Side-chain requirements of a minibinder against a Collinsella helix-two turn-helix protein

The target was an integration host factor-like helix-two turn-helix domain-containing protein from Collinsella, represented by this sequence: MMGNGRNGGPINNPVPKLTANQRREFLKCAKAARRRRSEMLDRVREGTLDLVDVFSMSDAGDVDVRRTRVFTLLRCVPGWGFARAQRLMRSLGISETRRVRGLGHNQRAAILEAVRRSA

The starting design was a helical minibinder of 91 residues: MKIETVEELLEAMDRFVYLLEEEEDYEKIAKSIENGGLLEEYRSLIEAYKEIYESVEDEEERKELSRILTKLELARDDLEDYYSEAVKKAQ

Here is the predicted structure of the unmutated complex.
């Protein structure tokens, strides 16, 4: 028997009012950035960009790379699916919402080593 | 919305992905985010594709499903960031 809790859906958090110009600017820029990130991740999936390259792009200030979730990135690595990526991130104590810009030096090294071993 | 068939999944993709990626009326998009549960629909799509991905053995099909999942996840991130950016910019 299902509980009677009413879930207000994803919009039950407060949503501040943006101006029309702010909404348009955000959505337009987000769409363009999403396409660039998708293209970068396609290169990872194809093997033409590896994680060393991705981390170097982050260090060089690439905002599209820096805001990408590590979990999403790992699952683009050839041979890496949900189970393997999730297992690694749990073993390293890294939240699935962690973005590339938020990885510490030791966390990067551990990820690179894990990917190297499975190659 | 509960997705029970592949056809229902593809119809949901066409409806929701079209809105966020192809629609040029940004006020219509913003209203769907704020009033229409678009974030929840993307989360449902991600879960549906994850189940398919986990059941498929063919390597080329896995690649295509991975691309679809990636696009959905990037959009989900932007929908979540829409609310966070709204908080930051509000006076």
């Amino acid at each position: 028997m299902m509980g009677n809790g009413r879930n207000g859906g994803p919009i039950n958090n407060p949503v501040p009012k943006l101006t029309a110009n702010q909404r348009r600017e955000f959505l337009k820029c987000a769409k363009a950035a999403r396409r660039r990130r998708s293209e970068m991740l396609d290169r990872v999936r194809e093997g033409t960009l590896d994680l060393v390259d991705v981390f170097s792009m982050s260090d060089a200030g690439d905002v599209d790379v820096r805001r990408t979730r590590v979990f999403t990135l790992l699952r683009c690595v050839p041979g890496w699916g949900f189970a393997r990526a999730q297992r690694l991130m749990r073993s390293l104590g890294i939240s699935e919402t962690r973005r590339v810009r938020g990885l510490g030096h030791n966390q990067r090294a551990a990820i690179l080593e894990a990917v190297r071993r499975s190659a | 919305m509960k997705i029970e068939t592949v056809e229902e999944l593809l119809e949901a993709m066409d409806r929701f992905v079209y809105l966020l990626e192809e629609e040029e009326d940004y006020e219509k998009i913003a209203k769907s985010i704020e009033n229409g549960g678009l974030l929840e629909e993307y989360r449902s799509l991600i879960e549906a594709y994850k189940e398919i991905y986990e059941s498929v053995e063919d390597e080329e099909e896995r690649k295509e499903l991975s691309r679809i999942l990636t696009k959905l996840e990037l959009a989900r991130d932007d929908l979540e960031d829409y609310y966070s950016e709204a908080v930051k910019k509000a006076q």

The site was mostly helical and rich in basic residues, including R23, K31, R34, R37, R45, R67, R69 and R75, with nonpolar surface supplied by L18, F26, L27, A30 and L41. The binder met it mainly through helix 4, with further contacts from helices 1 and 2. All structures and outcomes described here were computed predictions, untested by experiment. Each variant was compared with the parent sequence, the best design up to that point, and its swaps were kept only if it ranked better.

The first variant carried E73->A and ranked far worse. In helix 4, the glutamate had formed a hydrogen bond with target T72 and a salt bridge with target R75. Alanine can make neither, a plausible cause of the decline, although the variant could not be placed reliably on the target.

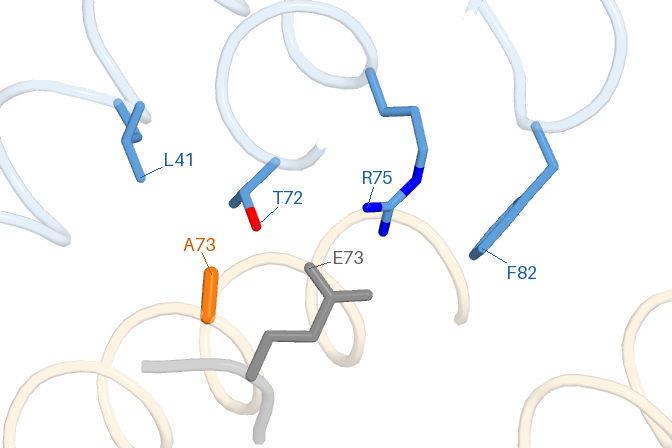
E73->A overlaid on the parent pose, with the old side chain gray, the new one orange, and target L41, T72, R75 and F82 blue. Dashes in these pictures mark polar contacts in a single prediction; the text counts only contacts that most of the models share.

Together, E23->P and L74->A were predicted to diminish binding greatly. Binder E23, in a loop, had only grazed target K31, whereas L74 in helix 4 had nestled against target R34, R37, S38 and L41. Shortening the leucine probably removed useful packing, but no dependable pose emerged, and the effect of the proline could not be separated.

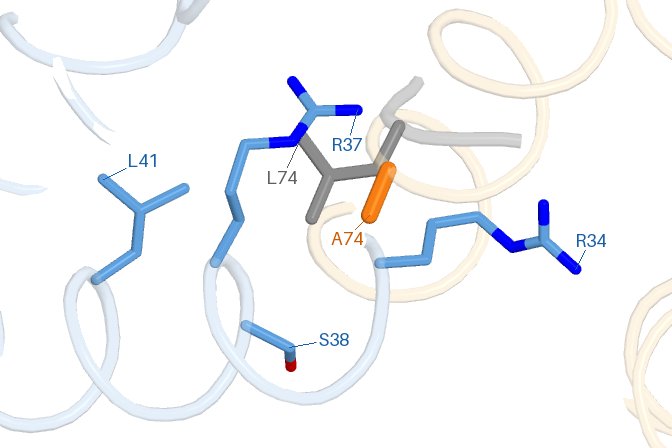
L74->A overlaid on the parent pose, with target R34, R37, S38 and L41.

With D78->V, the design ranked worse. This helix 4 aspartate had rested against target A30 and R34 and formed salt bridges with target R34, R37 and R67. Valine only brushed R34 and R37, and the binder shifted. New salt bridges from binder E80 and D81 apparently did not make up for removing an acid from the arginine cluster.

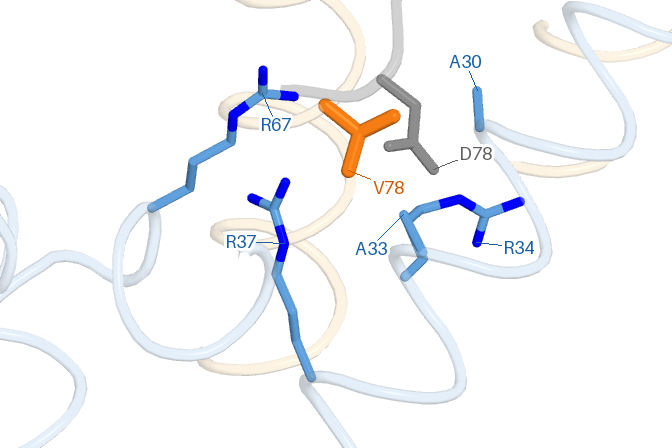
D78->V, with target A30, A33, R34, R37 and R67.

The binder swap R67->Y ranked worse. In helix 4, the arginine had paired with target D42 while lying against the like-charged target R45. Tyrosine kept the R45 contact without the repulsion but lost the salt bridge, which may have been the greater cost in this background.

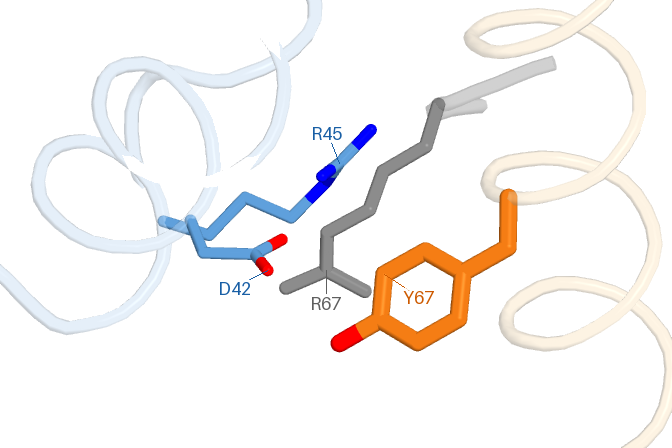
Binder R67->Y, with target D42 and R45 and the parent overlaid on the new pose.

A variant combining R76->Y and Y82->L in helix 4 ranked far worse. R76 had sat near the positive charge of target R69, and Y82 had packed against target L18, R23 and F26. The binder moved, and neither replacement held a steady contact. Either swap could have been responsible.

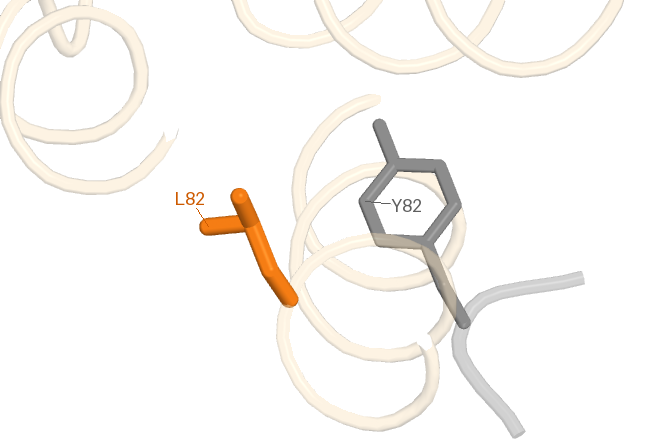
Y82->L, with the parent overlaid on the new pose and no target residue near enough to draw.

A86->V was predicted to boost binding and entered the parent sequence. Near the end of helix 4, alanine had touched target P16 and L18, whereas valine packed against L18 alone. Its larger, branched side chain may have fitted that leucine better. The contacts gave no clear explanation, however, and the salt bridge from binder R67 to target D42 was lost.

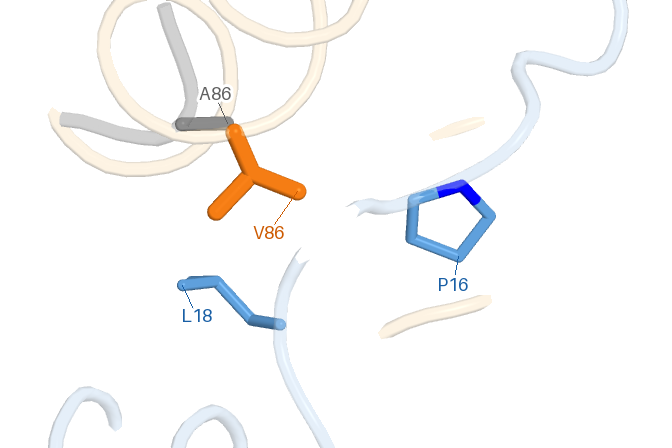
A86->V, with target P16 and L18.

Pairing E21->N with R67->Y gave a variant that ranked worse. In helix 1, asparagine preserved the backbone hydrogen bond to target K31 and added a hydrogen bond to target R34. Tyrosine lay against target R45, which the arginine in this parent had scarcely reached, and binder K71 gained a hydrogen bond to target S38. These added contacts did not explain the decline, though R67->Y had also been unfavorable alone.

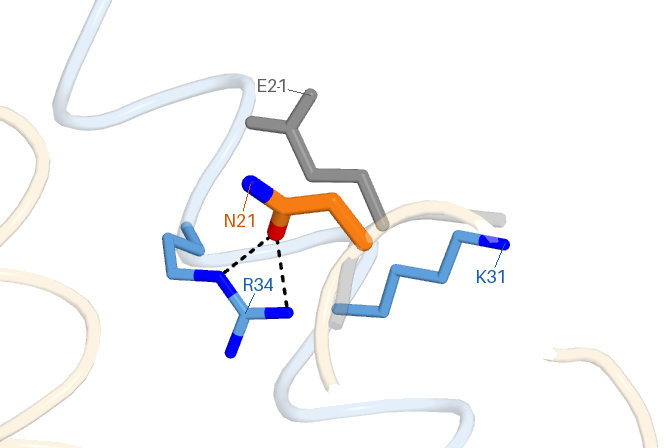
E21->N, with target K31 and R34.

E85->S was predicted to diminish binding. The helix 4 glutamate had leaned on target F26, presumably through its methylene groups, and the shorter serine found no lasting contact. The pose changed, separating binder Y26 from target R24 and K28. Side-chain reach may therefore have mattered here.

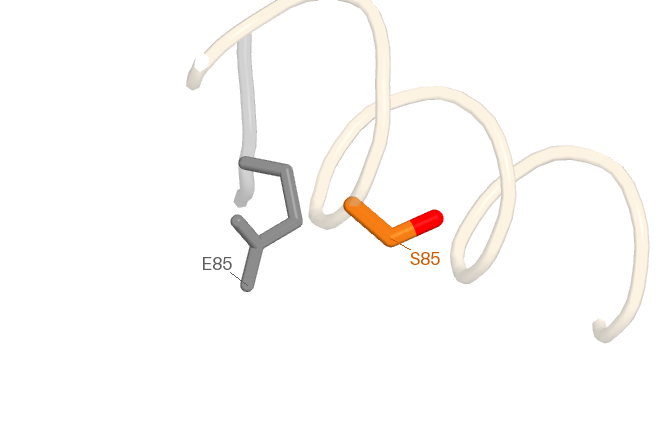
E85->S, with the parent overlaid on the new pose and no target residue within drawing range.

The E21->L variant ranked worse. The backbone hydrogen bond from this helix 1 position to target K31 disappeared, and leucine only skimmed target K31 and R34. Both replacements tried here removed a negative charge beside these basic residues, which may have weakened a general electrostatic attraction.

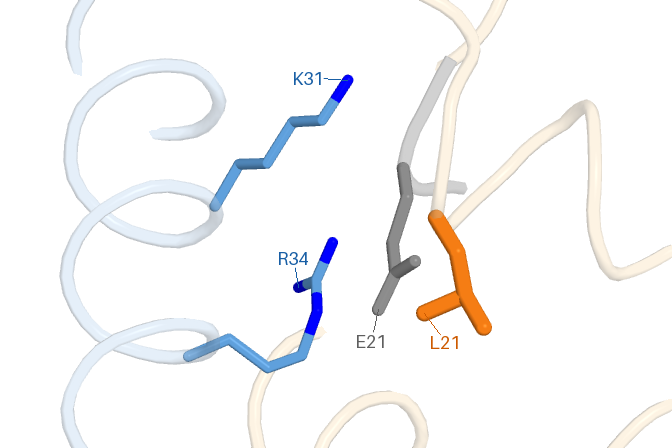
E21->L, with target K31 and R34.

The combination of E11->K and L69->V ranked better, and both swaps joined V86 in the parent sequence. Position 11, in helix 1, had no stable target contact before or after. In helix 4, L69 had packed against target F82, whereas valine lightly touched target R75. The salt bridge between binder R67 and target D42 returned. A subtle adjustment of the helices might explain the gain, but neither swap could be credited individually.

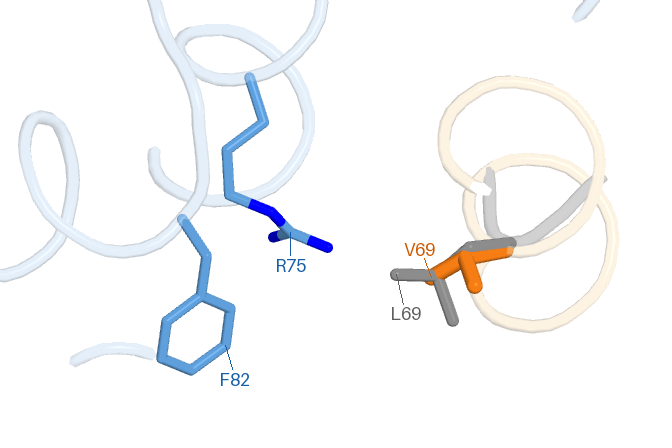
L69->V, with target R75 and F82.

E34->S was predicted to diminish binding sharply. The glutamate had linked helix 2 to target R23 through a salt bridge, while the short, neutral serine made no persistent contact. The binder shifted and its Y26 lost a hydrogen bond to target K31, suggesting that the charge pair had helped position the helix.

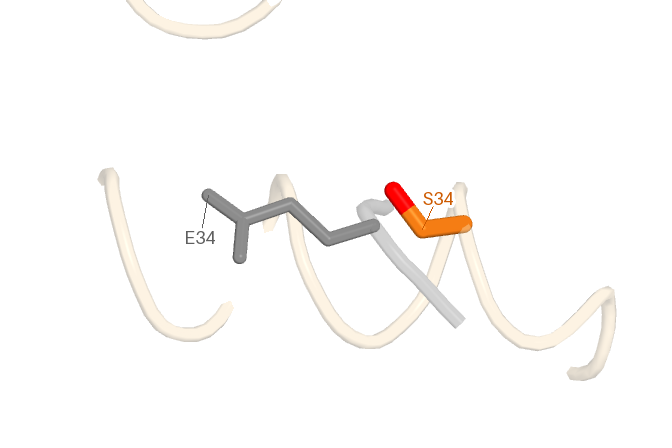
E34->S, with the parent overlaid on the new pose and no target residue close enough to show.

With R76->K and Y82->F, the design ranked far worse. Lysine lost the contact that arginine had made with target R69. Tyrosine had packed against target R23, F26 and L27, but phenylalanine barely reached F26 in an altered pose. Both swaps were chemically conservative, and the loss of the guanidinium group, the hydroxyl or both could have mattered.

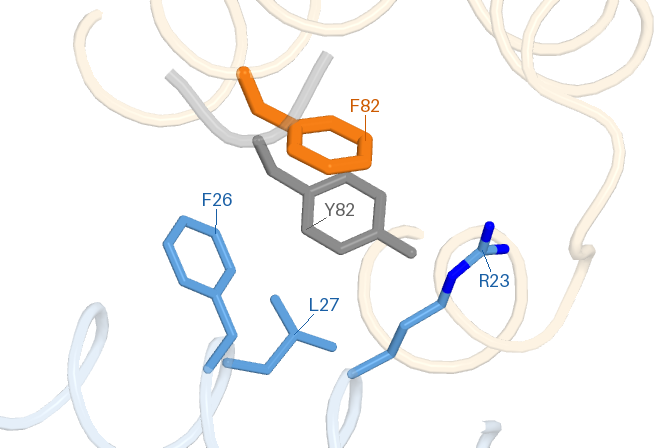
Binder Y82->F, with target R23, F26 and L27.

The swap Y26->M ranked far worse. From helix 2, tyrosine had spread across target R24, L27, K28 and K31 and formed a hydrogen bond with K31. Methionine retained only a glancing contact with L27, and binder I29 lost its packing on that leucine. A narrow, flexible side chain seemed a poor substitute for a broad ring with a polar tip.

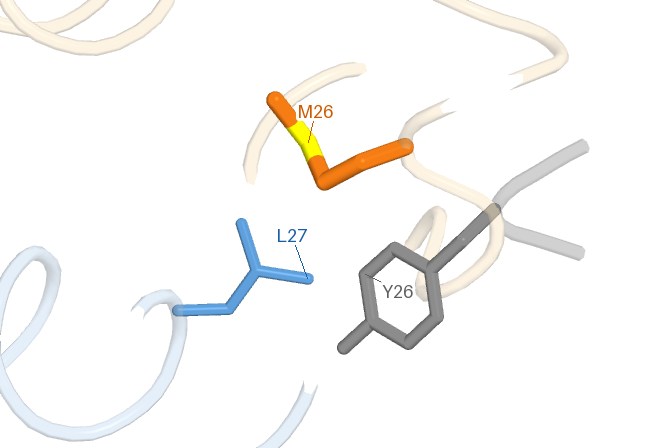
Y26->M, with target L27 and the parent overlaid on the new pose.

Introducing E27->L into the binder was predicted to diminish binding substantially. Like E34, this helix 2 glutamate had formed a salt bridge with target R23. Leucine held no steady contact, and the binder moved, drawing its Y26 away from target R24 and K28. The two acids thus appeared unable to stand in for each other.

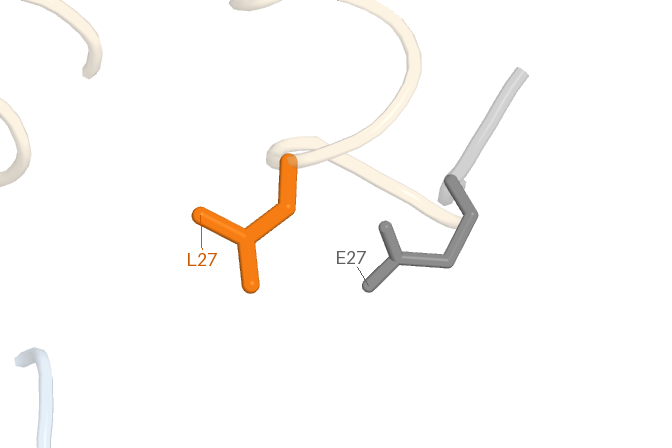
Binder E27->L, with the parent overlaid on the new pose and no target residue near enough to draw.

The variant bearing D78->Y ranked far worse. Tyrosine packed against target L27, A30 and R34, but gave up the aspartate's salt bridges to target R34 and R67. Taken with the valine result, this suggested that the position needed negative charge more than additional packing.

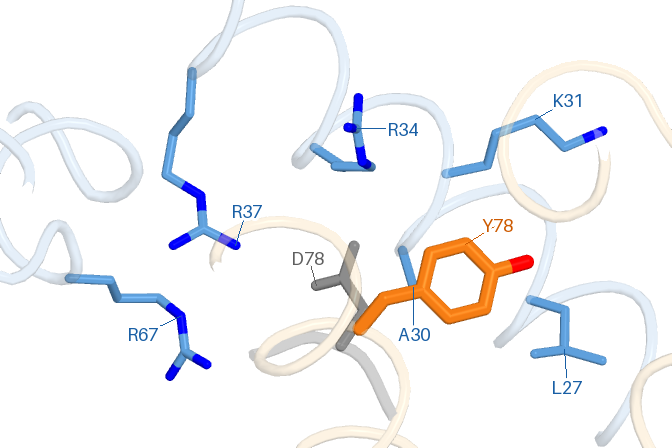
D78->Y, with target L27, A30, K31, R34, R37 and R67.

On its own, Y82->L was predicted to diminish binding greatly. Leucine kept none of the ring's contacts with target R23, F26 and L27, and the binder settled differently, bringing its D14 and Y18 onto the target. Here the swap was damaging without any change to binder R76, probably because leucine could not cover the same surface.

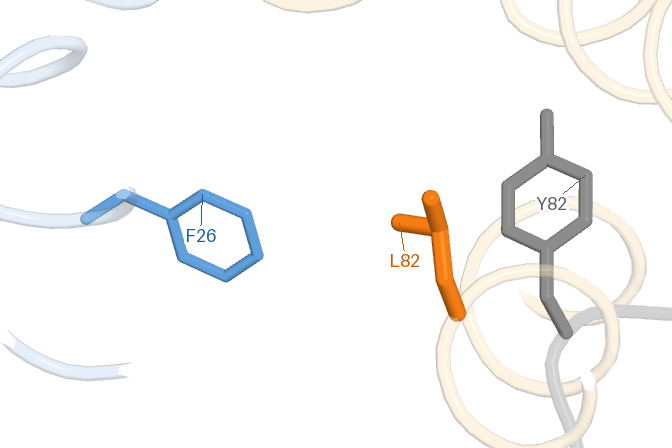
Y82->L, with target F26 and the parent overlaid on the new pose.

Combining I29->L with Y82->I produced a variant that ranked far worse. In helix 2, leucine maintained the packing of I29 against target L27. Isoleucine at binder position 82 contacted target F26 but no longer R23 or L27. The missing tyrosine was the likelier cause, given the other results at that position, although this variant did not isolate it.

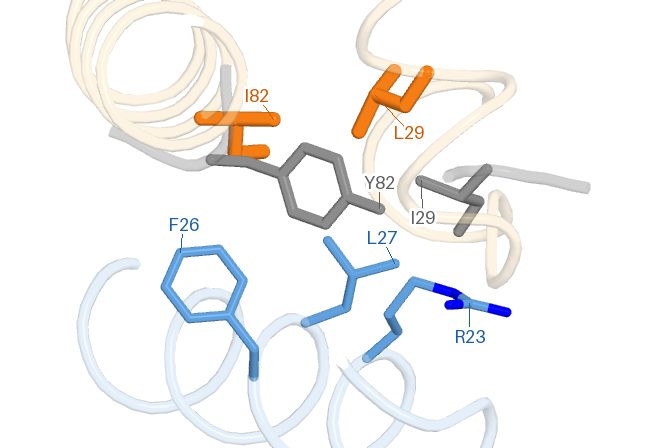
Y82->I and I29->L, with target R23, F26 and L27.

The best design overall carried E11->K, L69->V and A86->V. It ranked far better than the starting design, and its interface was predicted with confidence. Its sequence was: MKIETVEELLKAMDRFVYLLEEEEDYEKIAKSIENGGLLEEYRSLIEAYKEIYESVEDEEERKELSRIVTKLELARDDLEDYYSEVVKKAQ

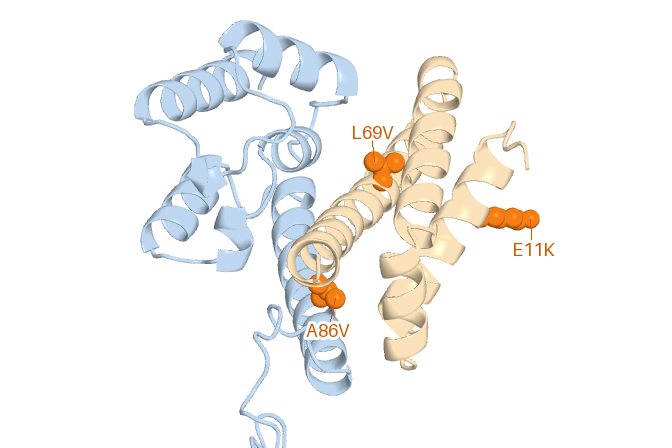
The final complex, with the target pale blue, the binder pale orange and side chains that differ from the start as orange spheres.

The predictions favored a binder that met the target's arginines with well-placed acids: E27 and E34 at target R23, E73 at target T72 and R75, and D78 at target R34 and R67. Every neutral replacement tried at these positions ranked lower, even one that added packing. Binder D77, E80 and D81 extended the charged network but were never varied.

The favored packing came from tyrosines at binder positions 26 and 82, against the target helix running from R23 to K31, supported by the long side chain of E85 at target F26 and a valine at position 86 beside target L18. Binder L74 probably contributed as well, though it was changed only in a pair, and K11 and V69 were likewise supported only together. The predictions argued against neutralizing the interface acids, exchanging either tyrosine for a nonaromatic residue, or placing leucine at binder position 21 or tyrosine at binder position 67.